# Designing a minibinder against a PTS subunit IIA

A methionine, long, flexible and nonpolar, sits next to acidic side chains in the helical site studied here. The target is subunit IIA of a PTS lactose/cellobiose transporter from Erysipelotrichales, and the binder has 84 residues. All structures and outcomes come from computation, not from an assay.

Target sequence: MEQSEAVCFQMIASIGEATACYMEALETAKNGDFVKAGLLIQQGEQNALSCHREHATLLSAMANHEKIEISLLLMHAEDQMMNGEMIKLMVKELIEVYQTIKA

Starting binder: MSPRERAREAFRRIRAARRAVKRVARGLSPRRAARLFLFFFHVARRILLLVMALNPDDDEVRAEAARLRLEVSDDYYEADRRDR

Computed backbone of the complex, before any changes:
């Protein structure tokens, strides 16, 4: 497997897991379990950090003049990474709303 | 203007914008600063990716674009950490 391609798939998997954690956190908060929702956010953030680290290794290789193709897969992986950050932002806001409503 | 010259102009503009963003962020709450850096990261990374794609055989341009992408990425994640 192409080394850069493998990193892109790892990024997609890591951010996919992060996003799944965030969506589960929102559902959990809707059911009133804010402690578990907070733990799920933290779990998602660990997976997002893994995606960031994988991305940074790819960028570092490019910065050190390694020839890595700018591919549709790379563009997709980066877009998924950014989408995961946006989802986290929105989910955390929505959880605060549910905390206020159920207070 | 050659493709290399266009790339260098883009780098200059993005670095200037990065400095301005960092300056503005110093006056913001951690939450607002993280959101500003996230927006900048989103925009700058797309432009720099395009620069790399338009200069496929220019190792110096591609390496500089990658370094700047790292700097912009690090700005966001550092701001995000402060917001936690």
């Amino acid at each position: 497997m192409e080394q850069s391609e493998a990193v892109c798939f790892q990024m997609i998997a890591s951010i996919g897991e992060a996003t799944a954690c965030y969506m589960e956190a929102l559902e959990t908060a809707k059911n009133g379990d804010f402690v578990k929702a907070g733990l799920l956010i933290q779990q998602g953030e660990q997976n997002a950090l893994s995606c960031h680290r994988e991305h940074a290794t790819l960028l570092s290789a490019m910065a050190n003049h390694e020839k890595i193709e700018i591919s549709l897969l790379l563009m997709h992986a980066e877009d998924q990474m950014m989408n995961g950050e946006m989802i986290k932002l929105m989910v955390k806001e929505l959880i605060e709303v549910y905390q206020t409503i159920k207070a | 203007m050659s493709p290399r010259e266009r790339a260098r102009e883009a780098f200059r503009r993005i670095r200037a914008a990065r400095r301005a963003v960092k300056r503005v962020a110093r006056g913001l709450s951690p939450r607002r600063a993280a959101r500003l850096f996230l927006f900048f990261f989103h925009v700058a990374r797309r432009i720099l990716l395009l620069v790399m794609a338009l200069n496929p055989d220019d190792d110096e341009v591609r390496a500089e674009a990658a370094r700047l992408r790292l700097e912009v990425s690090d700005d966001y994640y550092e701001a995000d950490r402060r917001d936690r």

Mutations always belong to the binder. Each variant builds on the best design so far, and its mutations are kept only if it overtakes that design.

## The middle of helix 3

Problem: Is the Ala66Lys/Leu70Tyr variant predicted to hold onto the target as well as the starting design?

Solution: No, far less well, and the model cannot place it reliably. Ala66 lies against target Met62 and Ala63, and Leu70 against target Ala56 and Leu59. Bulkier, more polar replacements may not fit this nonpolar patch.

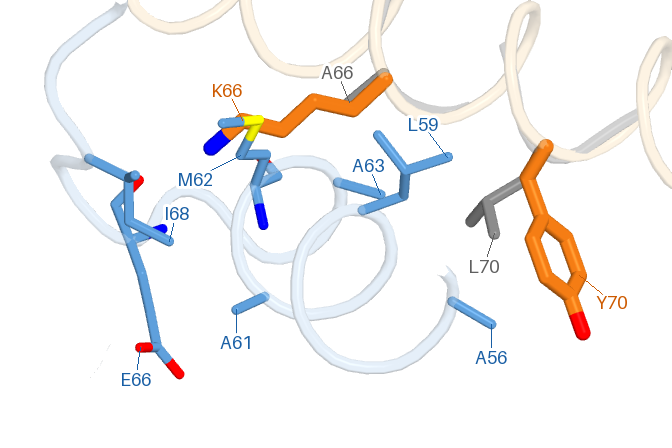
Ala66Lys/Leu70Tyr laid onto the earlier pose near target Ala56, Leu59, Met62 and Ala63, with old side chains gray, new ones orange and target residues blue. The close-ups each come from a single predicted structure, whose polar contacts are dashed; the text follows the consensus of the predictions, so the two can differ.

Problem: Is Leu70Ala/Ser73His expected to keep, gain or lose binding?

Solution: It likely loses a great deal, and its position is uncertain. Alanine removes most of Leu70's packing surface, while histidine might crowd target His52 and His55, which Ser73 only brushes.

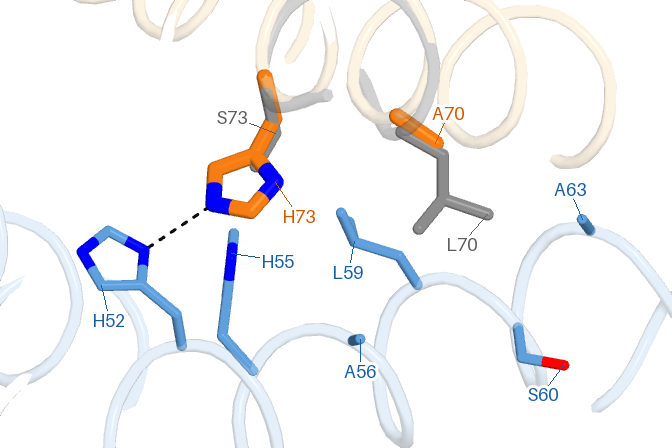
Leu70Ala/Ser73His near target His52, His55, Ala56 and Leu59.

## Where helices 2 and 3 face the target

Problem: Is Arg45Tyr/Arg69Ile/Leu70Gln a poorer predicted binder than the best design so far?

Solution: Yes, it is modelled as poorer, with no dependable pose. The arginines' salt bridges to target Asp79 and Glu78 cannot survive, and position 70 turns polar. Any of these changes could contribute.

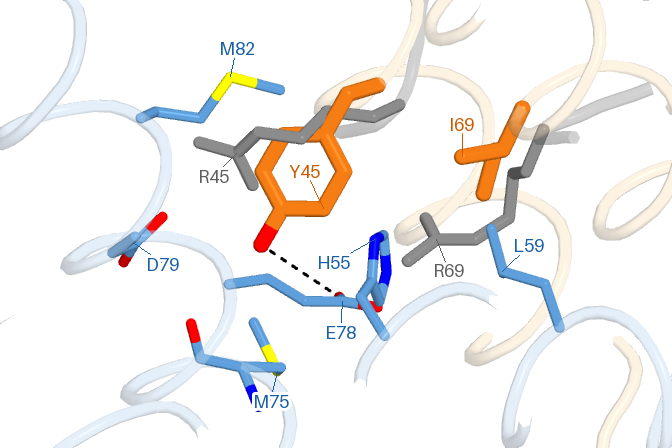
Arg45Tyr and Arg69Ile near target Leu59, Glu78, Asp79 and Met82.

Problem: Report the expected binding outcome of Arg45Ser/Ala53Leu.

Solution: Binding is likely improved, and both mutations are kept. Ser45 gives up the bridge to target Asp79 and only grazes target Met82. Leu53 packs against target Ile70, which alanine hardly reached, and binder Asp59 gains a hydrogen bond to target His65. The added contacts may outweigh the lost bridge.

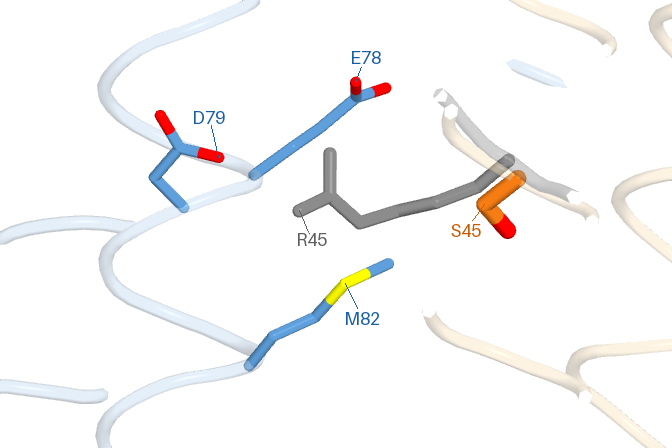
Arg45Ser near target Glu78, Asp79 and Met82.

## The edges of the site

Problem: Is Tyr77His/Arg84His predicted to bind more tightly?

Solution: No, modelled binding is weaker. His77 hydrogen-bonds to target His52 but loses tyrosine's packing on target Glu85. His84 replaces the salt bridge to target Glu45 with a hydrogen bond, probably a poorer match for a carboxylate.

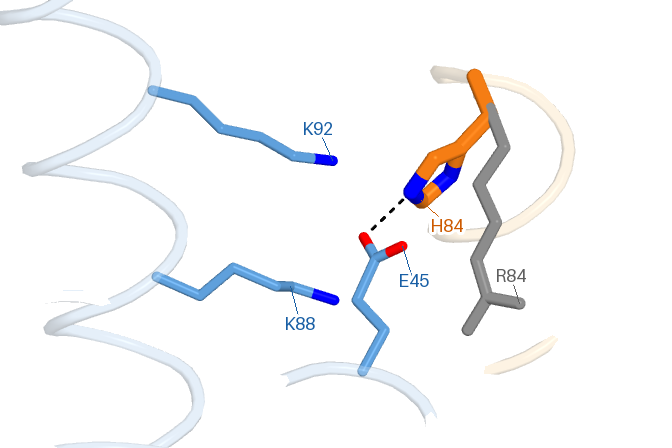
Arg84His near target Glu45, Lys88 and Lys92.

Problem: What happens to predicted binding with Arg31Lys/Ser73Ala?

Solution: It probably deteriorates. Lys31 preserves both salt bridges, to target Glu93 and Glu96, whereas Ala73 cannot make serine's hydrogen bond to target His52. Later designs improve without that bond, so the cause is unclear.

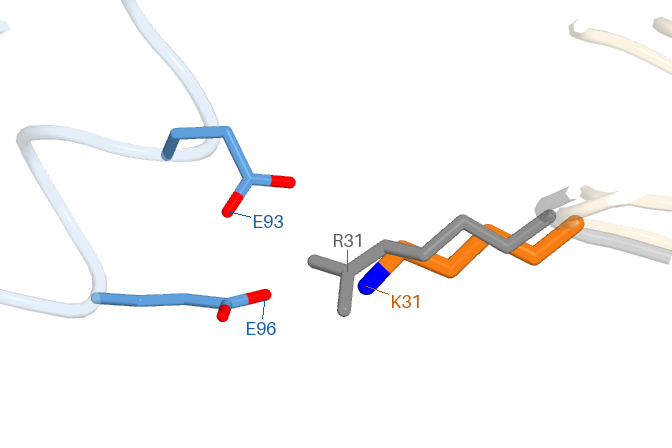
Arg31Lys near target Glu93 and Glu96.

Problem: Is Ala63Trp/Arg67Val predicted to hold on as well as the best design so far?

Solution: No, much less well. Trp63 adds hydrogen bonds to target His65 and the backbone of target Ala63, while Val67 loses arginine's bond to that backbone. Binder Asp59 lets go of target His65, suggesting that the large ring displaces its neighbors.

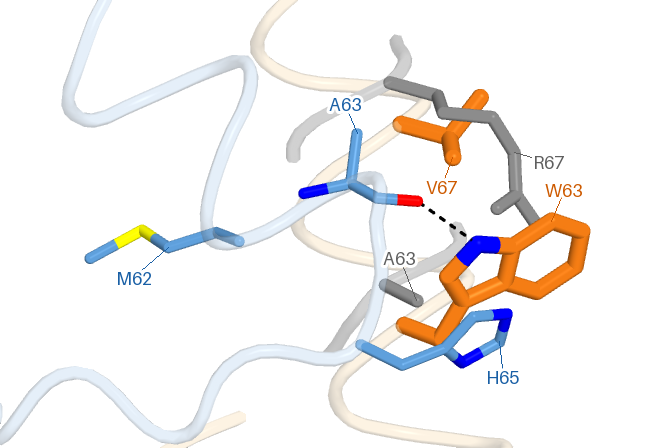
Ala63Trp/Arg67Val near target Met62, Ala63 and His65.

## Along both helices

Problem: Should Leu38Phe/Leu70Phe keep, gain or lose binding in the model?

Solution: It likely loses heavily, and no trustworthy pose emerges. Leu38 rests on target Glu85, and Leu70 on target Ala56, Leu59 and Ser60. Phenylalanine is also nonpolar, so size or shape may be the obstacle.

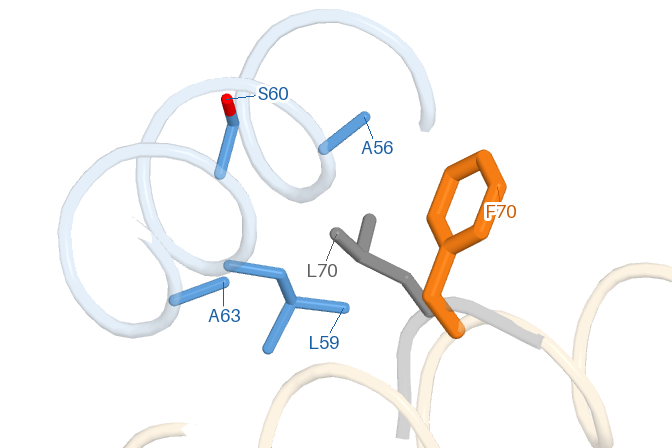
Leu70Phe near target Ala56, Leu59 and Ser60.

Problem: Is Arg31Thr modelled as a poorer binder?

Solution: Yes, predicted binding falls. Short, neutral threonine loses both bridges to target Glu93 and Glu96. As a lone mutation, it is good evidence that arginine's reach and charge matter here.

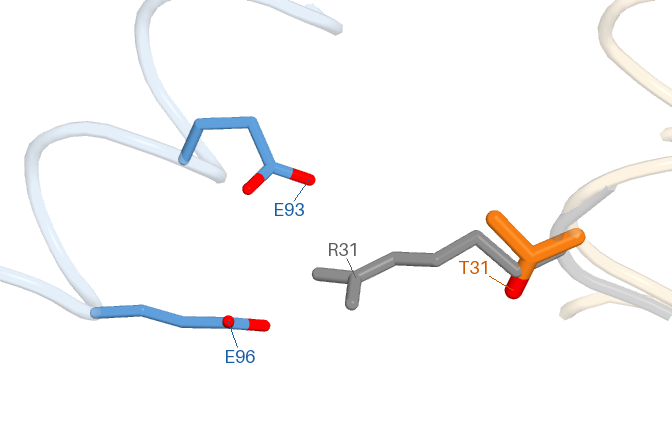
Arg31Thr near target Glu93 and Glu96.

Problem: Report the expected binding outcome of Asp83Asn.

Solution: Binding is likely comparable, so Asp83 stays. Aspartate has no persistent target contact at this stage, and asparagine merely skims target Leu89 and Lys92, leaving little to gain or lose.

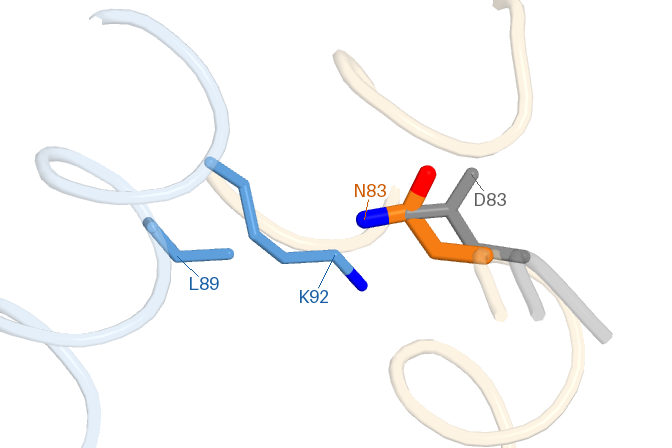
Asp83Asn near target Leu89 and Lys92.

## Around the target's histidines

Problem: Does the model have Asp59Ser/Tyr77Pro binding more tightly?

Solution: No, predicted binding is far weaker and the pose unreliable. Asp59 bonds to target His65, and Tyr77 packs against target His52 and Glu85. Proline lacks a backbone NH and may distort helix 3.

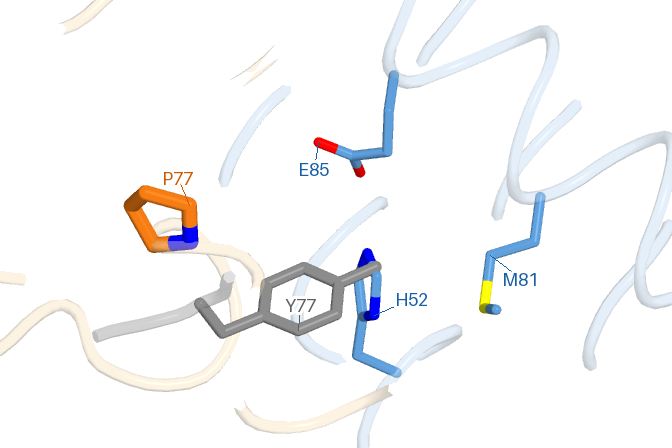
Tyr77Pro near target His52, Met81 and Glu85.

Problem: What happens to modelled binding with Asp59Ser/Arg67Gln?

Solution: It probably improves, and both mutations carry forward. Ser59 and Gln67 lose their predecessors' hydrogen bonds and only brush target His65 and Ala63, respectively, so contacts do not explain the gain. The result does point to proline as the previous variant's trouble.

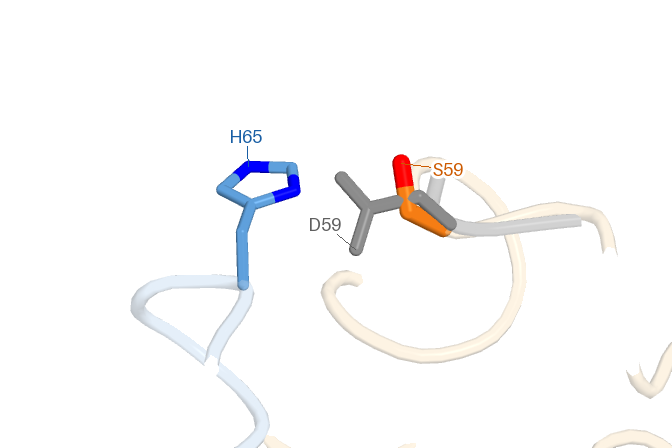
Asp59Ser near target His65.

## The central leucines and their neighbors

Problem: Is Leu38Val/Leu70Tyr expected to hold on as well as the best design so far?

Solution: No, far less well, with no settled placement. Valine shortens the side chain resting on target Glu85, and tyrosine again brings a large ring toward target Ala56 and Leu59, where it may not fit.

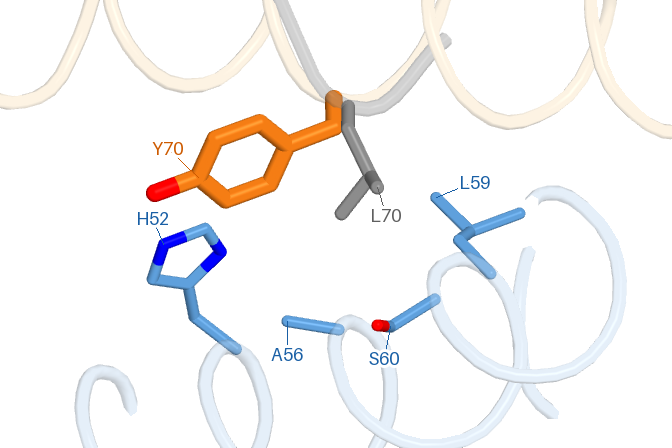
Leu70Tyr laid onto the earlier pose near target Ala56, Leu59 and Ser60.

Problem: Is Arg69His/Leu70Ala expected to keep, gain or lose binding?

Solution: It is likely to lose binding. His69 still packs on target Leu59 and trades the salt bridge to target Glu78 for a hydrogen bond. Ala70 retains target Leu59 but loses Ala56 and Ser60, plausibly leaving the patch underfilled.

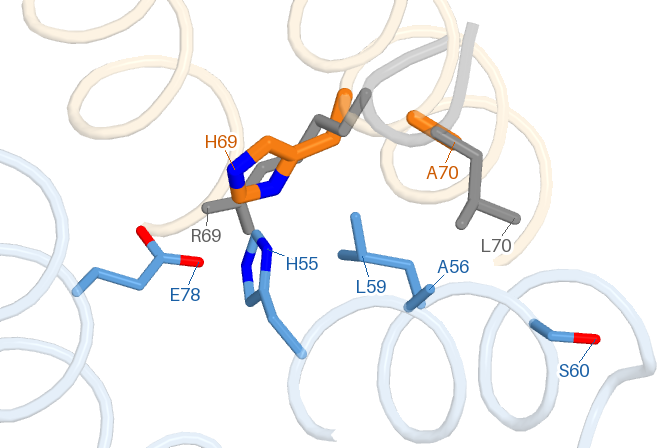
Arg69His/Leu70Ala near target Ala56, Leu59, Ser60 and Glu78.

## Around target His52 and Glu85

Problem: Is Glu60Leu/Tyr76Met a poorer binder in the model?

Solution: Yes, predicted to be much poorer. Position 60 hardly touches target His65 either way. Met76 loses tyrosine's packing and hydrogen bond with target Glu85, making it the likelier cause.

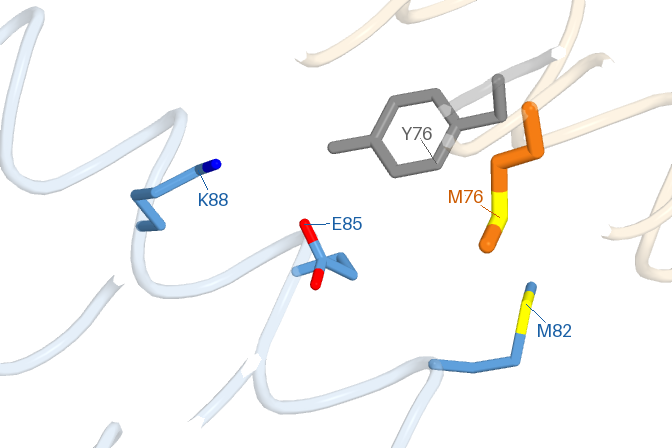
Tyr76Met near target Met82, Glu85 and Lys88.

Problem: Report the expected binding outcome of Tyr77Ile.

Solution: Binding is likely improved, and Ile77 is kept. It gives up target Glu85 but still packs on target His52, which binder Phe41 and Tyr76 now reach too. A compact nonpolar side chain seems to let its neighbors settle closer.

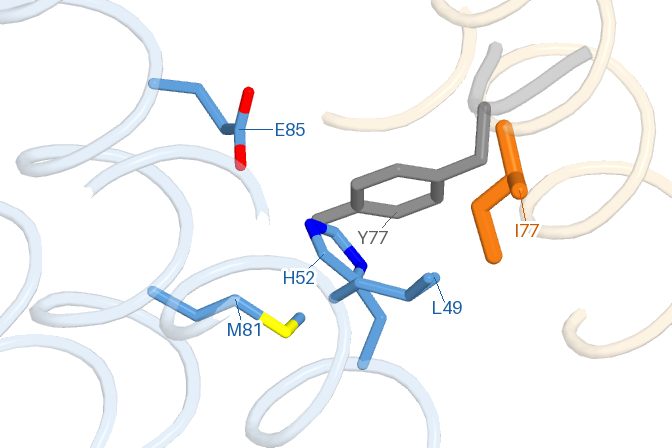
Tyr77Ile near target His52, Met81 and Glu85.

Problem: Is Arg35Ala/Tyr76Phe predicted to bind more tightly?

Solution: Yes, modelled binding tightens, and both mutations stay. Ala35 loses the bridge to target Glu93 and most contact with target Leu89. Phe76 drops the hydrogen bond to target Glu85 but still packs against it and target His52, suggesting that the ring matters more than the hydroxyl.

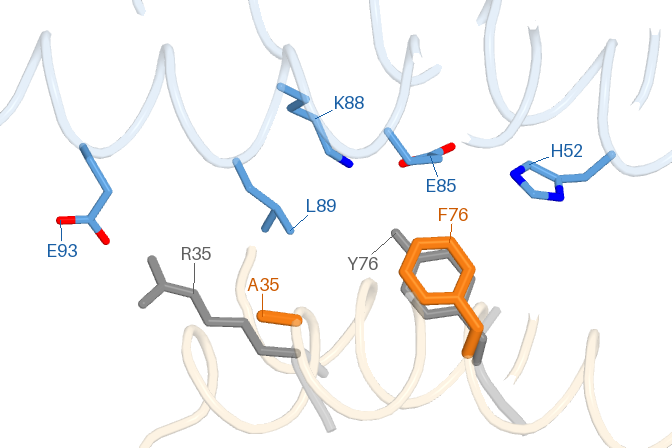
Arg35Ala/Tyr76Phe near target His52, Glu85, Leu89 and Glu93.

## Around target Leu59 and Glu78

Problem: What happens to predicted binding with Ser29Arg/Glu60Asp/Arg69Leu?

Solution: It probably improves, and all three are kept. Loop position 29 makes no lasting target contact, and position 60 still just grazes target His65. Leu69 retains packing on target Leu59 but loses the bridge to target Glu78, which binder Ser45 now hydrogen-bonds instead. Binder Ser59 also bonds to target His65, and Met52 gains packing on target Ile70. No single mutation can be credited.

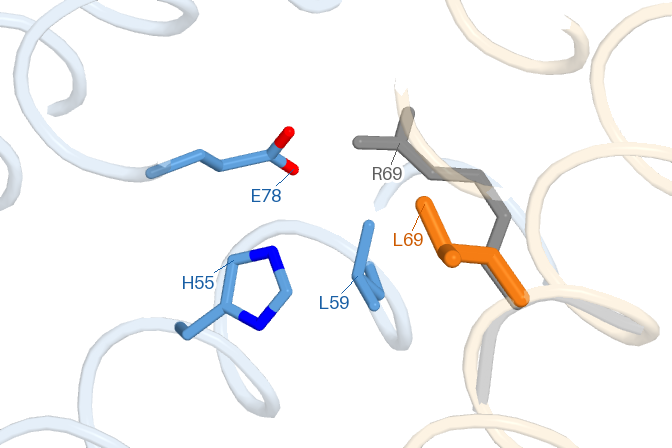
Arg69Leu near target His55, Leu59 and Glu78.

## What the target asks of a binder

This last variant is the best overall, with a confidently modelled interface and far better predicted binding than the start.

Final binder: MSPRERAREAFRRIRAARRAVKRVARGLRPRRAAALFLFFFHVASRILLLVMLLNPDDSDVRAEAAQLLLEVSDDFIEADRRDR

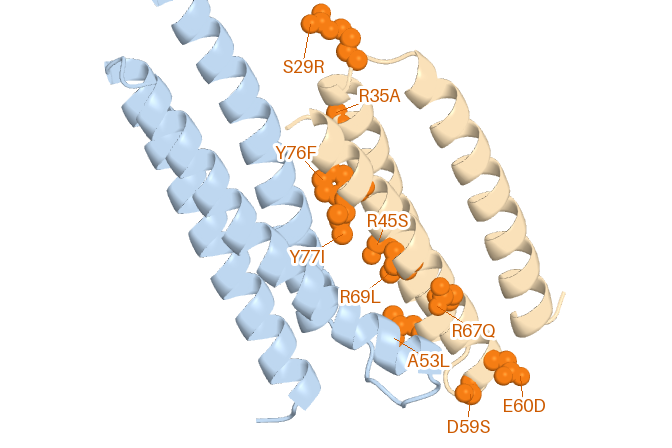
The final complex, with the target pale blue, the binder pale orange and side chains that differ from the start as orange spheres.

The predictions favor a largely nonpolar center. On helix 2, binder Leu38, Phe41 and His42 cover target Met82, while Leu49, Met52 and Leu53 gather around target Ile70. On helix 3, leucines at 69 and 70 meet target Leu59, and small alanines at 63 and 66 lie against target Ala63. An aromatic ring at 76 and isoleucine at 77 suit target His52.

Charge is favored mainly at the edges: binder Arg31 with target Glu93 and Glu96, Arg46 with target Asp79, Asp80 with target Lys88, and Arg84 with target Glu45. Of these, only Arg31 is tested alone. The original bridges from binder positions 35, 45 and 69 appear dispensable.

The predictions argue against a short neutral residue at 31, bulk at 63 or 66, methionine at 76 and proline at 77, though only the first is tested alone. Above all, they favor keeping binder Leu70: every variant replacing it, always alongside other mutations, is predicted to bind less well.